The target is a bacterial toxin of the RelE/ParE family, the toxin component of a toxin-antitoxin system. Its binding site spans helical surfaces and the strands and loops beside them.

Target sequence: MKPLSFHPEIAIDIKGSYNWYEKQLEGLGKEFLYELENGFEAIQNFPNAWANYQYDFKRYILNKFPFSIIYKESNEEIFIIVVMHNSRKPNYWADRII

The binder is a 121-residue nanobody (VHH), which starts as: EVQLVESGGGLVQPGGSLTLSCAASGFTFNVFLMAWYRQAPGKKRELVAGIILRRYTVYADSVKGRFTISRDNAKNSVYLQMNSLRAEDTAVYYCAADGLYGDGKGDYEYWGQGTLVTVSS

The predicted pose of the binder on its target:
């Protein structure tokens, strides 16, 4: 099972969304984190199971929240590049691609 | 209250190695992110490495493959193993932590005082 690696800005993506949901209802941010962690595990276990996306990346869509995890598998790792709201433009994170 | 104390900085030759330690005390909640930042003279503070949700690691591109962040839950400590050091790694290194009850602005809630790393021949 290949290791996950994360773009440095993922921390900002996650914390911003967590705090927003906690402001709406106490505990909702924790549910968001649980779904994210389940998504990371699903991607790690089955990296080829999810839909193709732009720039040769793949997209995992959360079940209960309108968010997606965008990732790419290489020979050495599974790289998580962004956690984004589904309404965002598909390429706003393109500057994270080197 | 949460306190972060860095140690392990010093003078090292290019190509050398150092291990930084960050001892954390006063935790009353789960920490969302523990990270190492660095600031060189005249530059902005930048992320070096972090651990999200106590297990997911992130690295700046400039250190990926050379630096390794790790956590020892029993000692409540976070470490940064720095290998293949270069002159451009010279900076003050700060340990930072952010909790689930932080203000949500993306700034870290707790910072250490810093430890100096100098890479020079």
């Amino acid at each position: 099972m290949k290791p996950l690696s994360f773009h440095p800005e993922i921390a900002i993506d996650i914390k911003g969304s967590y705090n927003w949901y906690e402001k709406q209802l106490e505990g909702l941010g924790k549910e968001f984190l649980y779904e994210l962690e389940n998504g990371f595990e699903a991607i790690q276990n089955f990296p080829n199971a999810w839909a193709n996306y732009q720039y040769d990346f793949k997209r995992y869509i959360l079940n209960k929240f309108p968010f997606s995890i965008i990732y790419k598998e290489s020979n050495e790792e599974i790289f998580i590049i962004v956690v984004m709201h589904n309404s965002r433009k598909p390429n706003y994170w393109a500057d994270r691609i080197i | 209250e949460v306190q972060l104390v860095e140690s392990g900085g010093g003078l090292v030759q290019p190509g050398g190695s150092l291990t930084l330690s960050c001892a954390a005390s006063g935790f009353t909640f789960n920490v969302f992110l523990m990270a190492w930042y660095r600031q060189a003279p005249g530059k902005k503070r930048e992320l070096v490495a972090g651990i999200i949700l106590r297990r997911y690691t992130v690295y700046a591109d400039s250190v990926k493959g050379r630096f390794t962040i790790s956590r020892d839950n029993a000692k409540n400590s976070v470490y940064l193993q720095m290998n293949s050091l270069r002159a451009e790694d010279t900076a003050v290194y700060y340990c930072a932590a952010d909790g689930l009850y932080g203000d949500g602005k993306g700034d870290y809630e707790y910072w250490g005082q810093g430890t100096l790393v100098t890479v020079s021949s």

The site on the target has nonpolar and aromatic residues, including L4, F6, P8, I10, A11, I14, Y18, L33 and F40, alongside the charged K15, E37, E41 and E77. Residues are numbered sequentially along each chain, without an antibody numbering scheme. All structures and binding outcomes here are computed, not measured.

Y56L+G104E is likely to be very detrimental to binding relative to the running best, which at this point is the starting design. Binder Y56, in CDR2, rests against target F6 and F40, while G104, in CDR3, has no lasting contact. The mutant cannot be placed reliably on the target. Loss of the aromatic ring is the more plausible cause, though the two mutations are not separated.

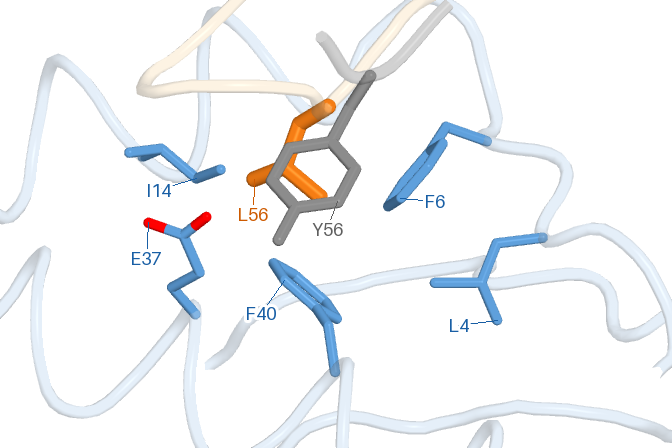
Y56L, with the old side chain in gray, the new one in orange, and target L4, F6, I14, E37 and F40 in blue. These views use one predicted model apiece and draw its polar contacts as dashes; a bond that most other predictions lack is treated as absent in the text.

Given R55Y+T57S, the mutant is expected to fall far short of the running best. In CDR2, R55 forms salt bridges with target E37 and E41, and T57 grazes target F6. No dependable binding mode emerges afterward. Tyrosine cannot replace the positive charge facing two glutamates, which may explain the loss, although T57S could contribute.

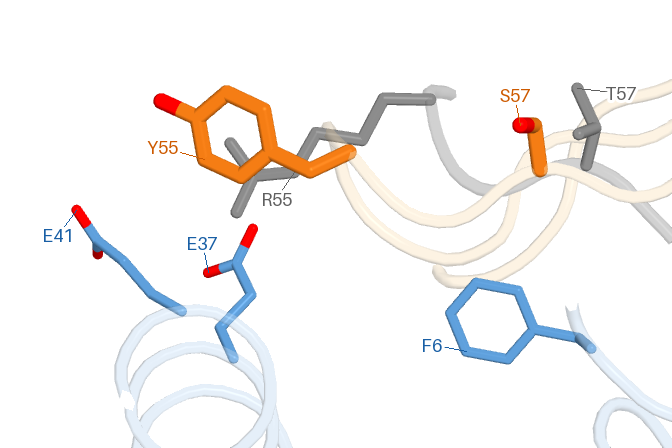
R55Y+T57S beside target F6, E37 and E41.

For the I52F+V58Y mutant, the interface is predicted to bind better. Both positions are in CDR2. Where I52 meets target A11, F52 reaches target F6, I10 and I14. Y58 keeps the valine's contacts with target F6 and P8 and adds A11, which binder L33 now also meets. The larger rings appear to cover this nonpolar patch more fully, and both mutations are carried forward.

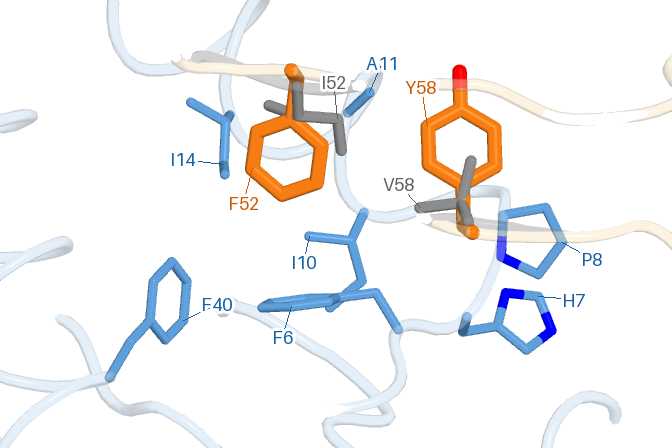
I52F+V58Y among target F6, H7, P8, I10, A11, I14 and F40.

With G102Y+G104E, the binder is expected to bind about as tightly as the running best. Neither CDR3 glycine has a stable contact, and Y102 finds none either. E104 lies against target K23 and forms a salt bridge with it, while binder D103 gains a backbone hydrogen bond to target N19. Polar contacts at the rim may barely repay the cost of displacing water. Neither mutation is kept.

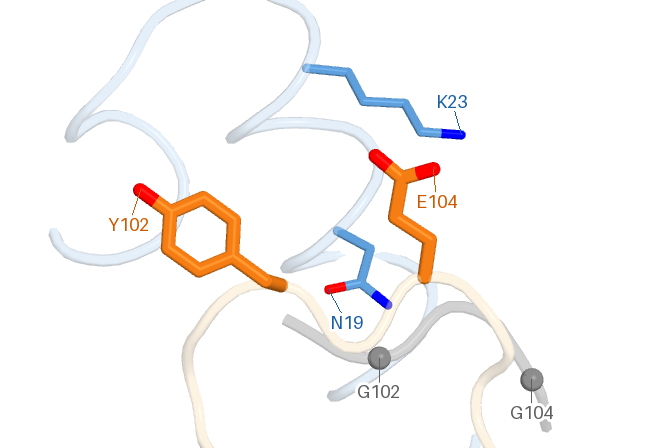
G102Y+G104E near target N19 and K23, with the old binder overlaid on the new pose.

The thing to know about F52I+L100K is that it greatly weakens the predicted interaction. It removes the CDR2 ring that contacts target F6, I10 and I14, and puts a charge where L100, in CDR3, leans on target Y18. The mutant has no convincing placement. Since the starting design docks with I52, the lysine probably accounts for part of the damage.

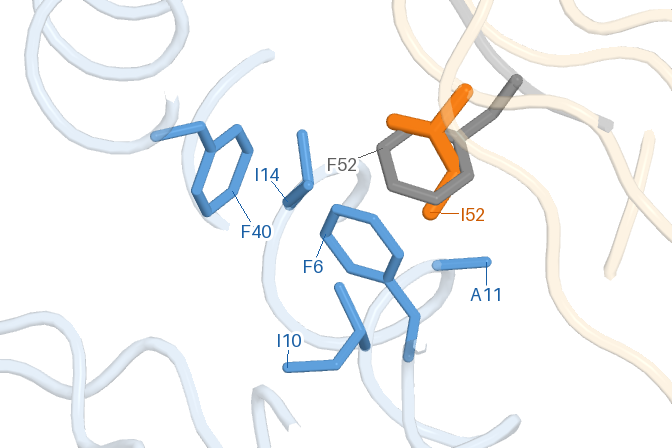
F52I with target F6, I10, A11, I14 and F40.

Y56P is computed to be a strongly affinity-reducing change. In the running best, Y56 sits against target F6, E37 and F40, and with proline no reliable complex is found. This single mutation shows that the position matters. Proline both removes the ring and restricts the backbone, so either effect could be responsible.

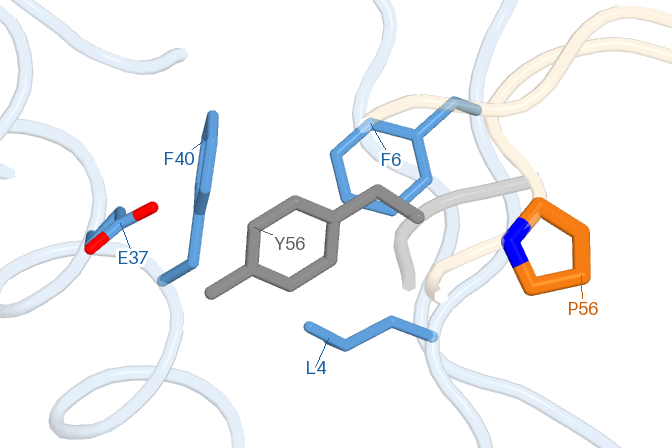
Y56P laid onto the earlier design's pose, with target L4, F6, E37 and F40.

L100P is likely to be detrimental to binding relative to the running best. The CDR3 leucine contacts target Y18, whereas proline has no persistent partner. The shorter side chain probably cannot reach the tyrosine ring, and it may also reshape the loop. Leucine stays.

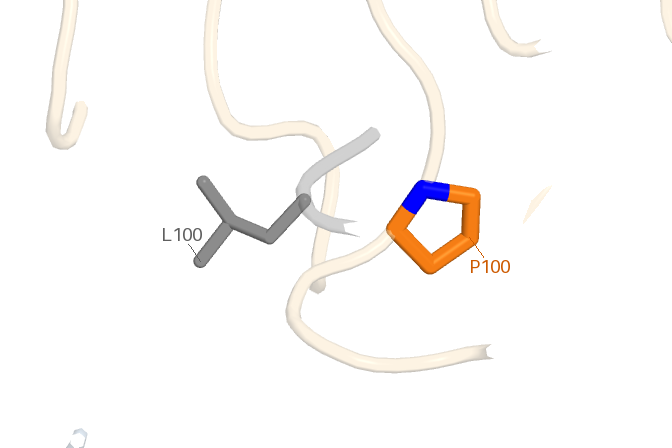
L100P with the old binder overlaid on the new pose and no target residue close enough to draw.

Given Y56L+K105I, the mutant is expected to bind far less well than the running best. K105, in CDR3, has no regular contact to lose, but Y56 engages target F6, E37 and F40. The mutant's position on the target is uncertain. A similar result with a different accompanying mutation points toward Y56L, suggesting that hydrophobicity alone does not substitute for a broad, flat ring.

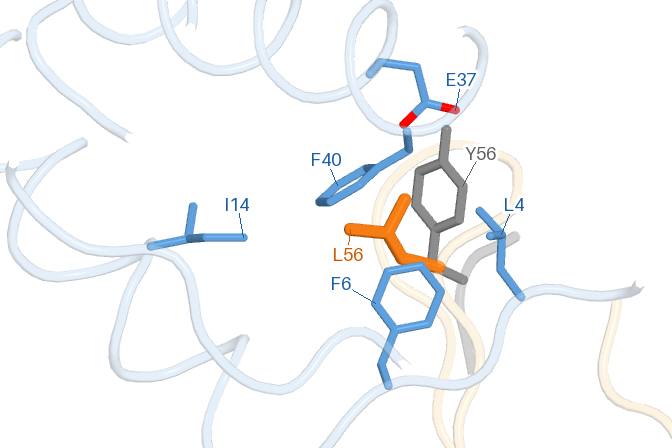
Y56L beside target L4, F6, I14, E37 and F40.

For the binder's L33I mutant, the modelled interface binds better. This CDR1 residue touches target A11 both before and after, so the contact changes lie elsewhere. Binder T57 gains a backbone-to-backbone hydrogen bond with target F6, and binder D98 loses its packing against target K15. Isoleucine's branching near the backbone may subtly adjust how CDR2 meets the target strand. L33I joins the running best.

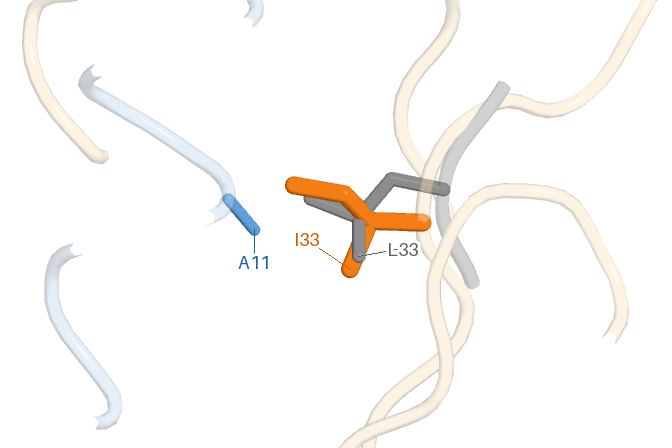
Binder L33I next to target A11.

With Y56L+Y101D, the binder is expected to bind much less tightly. Y56 now nestles among target L4, F6, E37 and F40, while Y101, in CDR3, only brushes target K15, Y18 and N19. The mutant settles into no trustworthy pose. Y56L is again the likelier cause, as the mutation shared by three large losses, although an effect of the aspartate is not excluded.

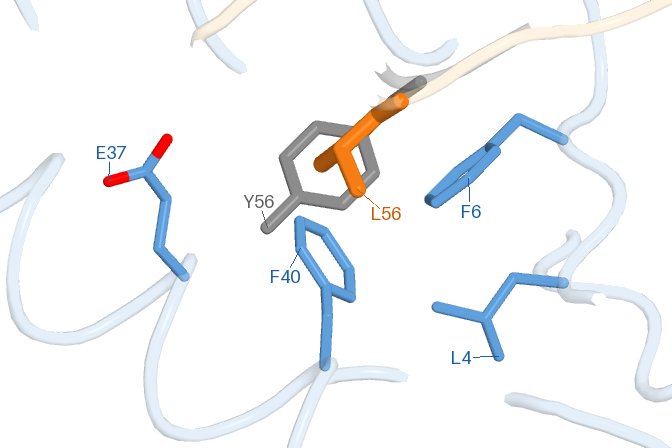
Y56L with target L4, F6, E37 and F40.

F32V+I33M is predicted to weaken the interaction severely. In CDR1, F32 covers target A11, I14 and K15, whereas V32 only skims target L33. M33 retains the contact with target A11 and adds K15. The binder shifts, and although its F52 picks up target I10, it loses L47 packing against target P8, the T57 hydrogen bond to target F6, and the K64 salt bridge to target E77. These CDR1 residues therefore seem to help seat the whole interface, and F32 and I33 stay.

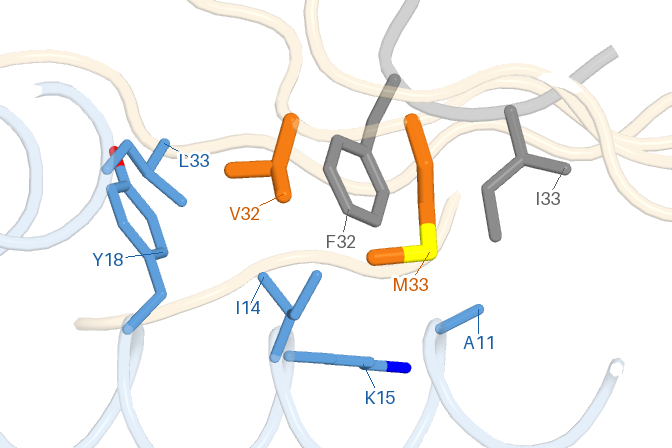
F32V+I33M with target A11, I14, K15, Y18 and L33.

Y56W is computed to be a roughly affinity-neutral change. Tryptophan keeps the tyrosine's contacts with target L4, F6, E37 and F40, extends to E41, and hydrogen-bonds to E37. Binder R55 also gains a salt bridge to target E41. This supports the idea that position 56 needs an aromatic ring, with little to gain from a larger one. The running best keeps tyrosine.

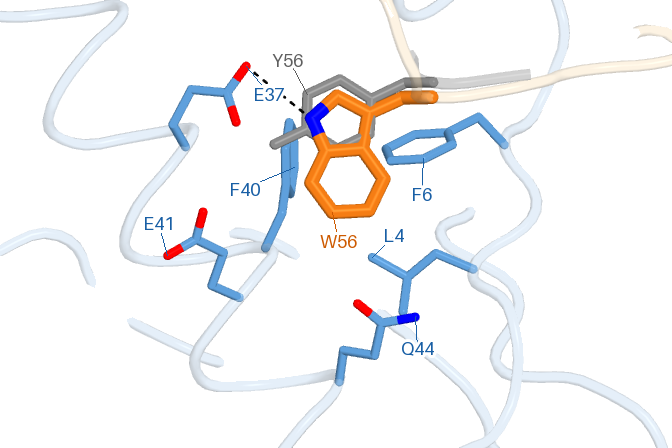
Y56W among target L4, F6, E37, F40, E41 and Q44.

Y101W is likely to be neutral for binding relative to the running best. The CDR3 tyrosine's glancing contacts with target K15, Y18 and N19 give way to tryptophan lying against target E22, and binder F52 gains contact with target F40. A large ring beside a peripheral glutamate probably buries little useful surface. The mutation is not kept.

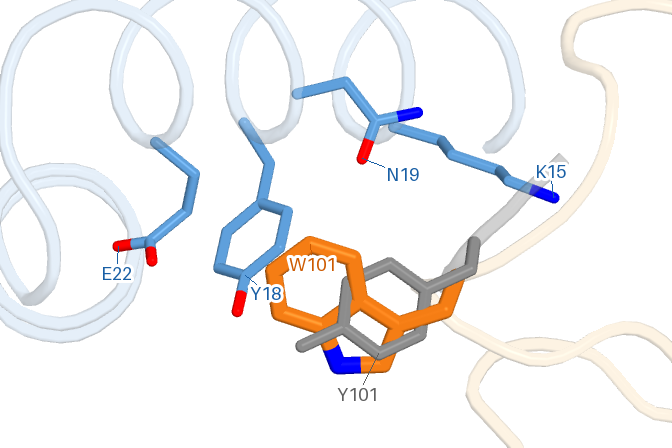
Y101W near target K15, Y18, N19 and E22.

Given Y59R+G106R, the mutant is expected to roughly equal the running best. Y59, in CDR2, lightly touches target F6 and P8, and R59 just grazes P8. Position 106, in CDR3, has no sustained contact as either residue. Neither arginine forms a salt bridge, which fits the unchanged result, and neither is carried forward.

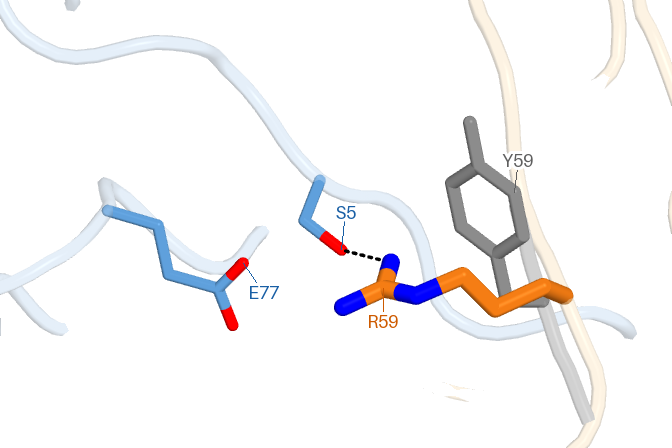
Y59R with target S5 and E77.

For the M34E+G102D mutant, the interface is predicted to bind better. Position 34, in CDR1, makes no consistent target contact before or after. In CDR3, G102 brushes target K15 and N19, and D102 brushes only N19. Elsewhere, binder F52 gains contact with target F40, and R55 gains a salt bridge to target E41. Each of those gains also appears in a neutral mutant, so the contacts do not clearly explain the improvement. Both mutations enter the running best.

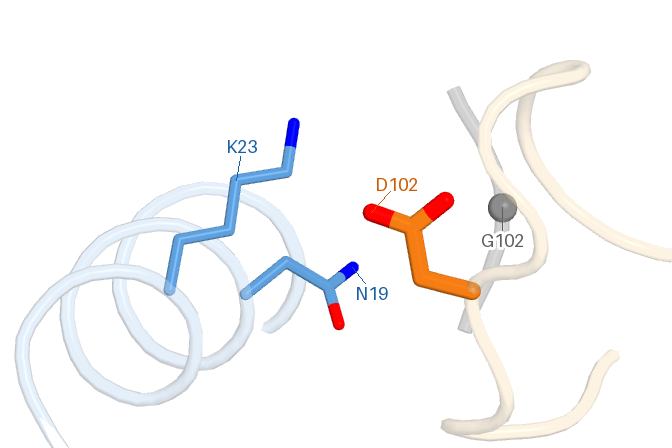
G102D near target N19 and K23, with the old binder overlaid on the new pose.

With F32Y+Y56W, the binder is expected to bind about as tightly as before. In CDR1, Y32 keeps target A11 and K15 and hydrogen-bonds to the A11 backbone, but gives up I14. In CDR2, W56 keeps target L4, F6 and F40, adds E41, and trades packing against E37 for a hydrogen bond. Binder R55 and Y101 gain packing against target E41 and N19 respectively, while framework K64 loses its hydrogen bond to target S5. The gains and losses seem to cancel, and neither mutation is kept.

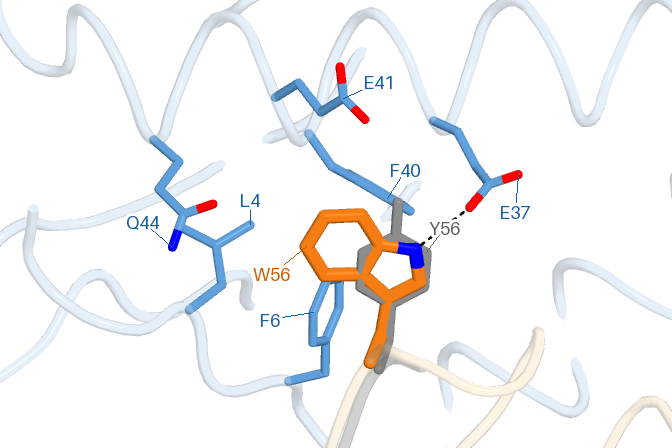
Y56W beside target L4, F6, E37, F40, E41 and Q44.

The overall best design carries L33I+M34E+I52F+V58Y+G102D. It is predicted to bind far better than the starting design, and its interface is modelled with confidence.

Final sequence: EVQLVESGGGLVQPGGSLTLSCAASGFTFNVFIEAWYRQAPGKKRELVAGIFLRRYTYYADSVKGRFTISRDNAKNSVYLQMNSLRAEDTAVYYCAADGLYDDGKGDYEYWGQGTLVTVSS

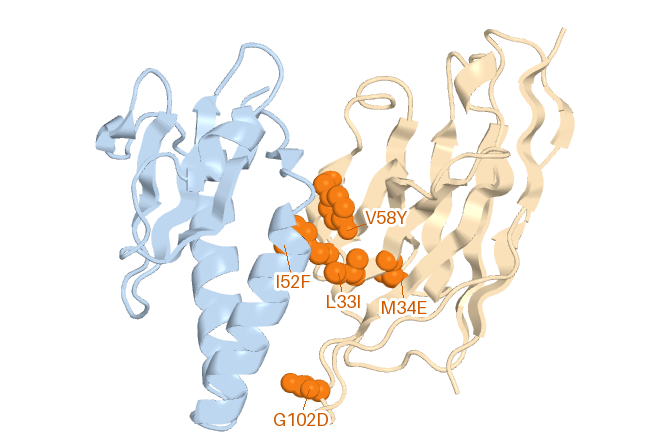
The whole final complex, with the target in pale blue, the binder in pale orange, and side chains that differ from the start as orange spheres.

Against this target, the predictions favor an aromatic CDR2 gathered around target F6. Binder F52 also covers target A11, I14 and F40, and Y58 covers P8 and A11, with the benefit of these two rings seen as a pair. Position 56 suits tyrosine or tryptophan against target L4, F6, E37 and F40. Beside them, the T57 backbone bonds to target F6, L53 lies against target L33 and E37, and R55 offers a positive charge to target E41.

Outside CDR2, the favored binder has an aromatic residue at 32, isoleucine rather than leucine at 33 against target A11, and leucine at 100 reaching target Y18 and L33. The acidic D98 and D107 pair with target K15, while framework L47 and K64 meet target P8 and E77 respectively. M34E+G102D is favored as a pair, for reasons that remain unclear.

The changes to avoid, according to the predictions, are proline at 56 or 100 and, judging from paired mutations, smaller aliphatic residues in place of the rings at 32, 52 and 56, loss of the charge at 55, and lysine at 100. Extra contacts at the rim, with target E22 or K23, bring no predicted advantage.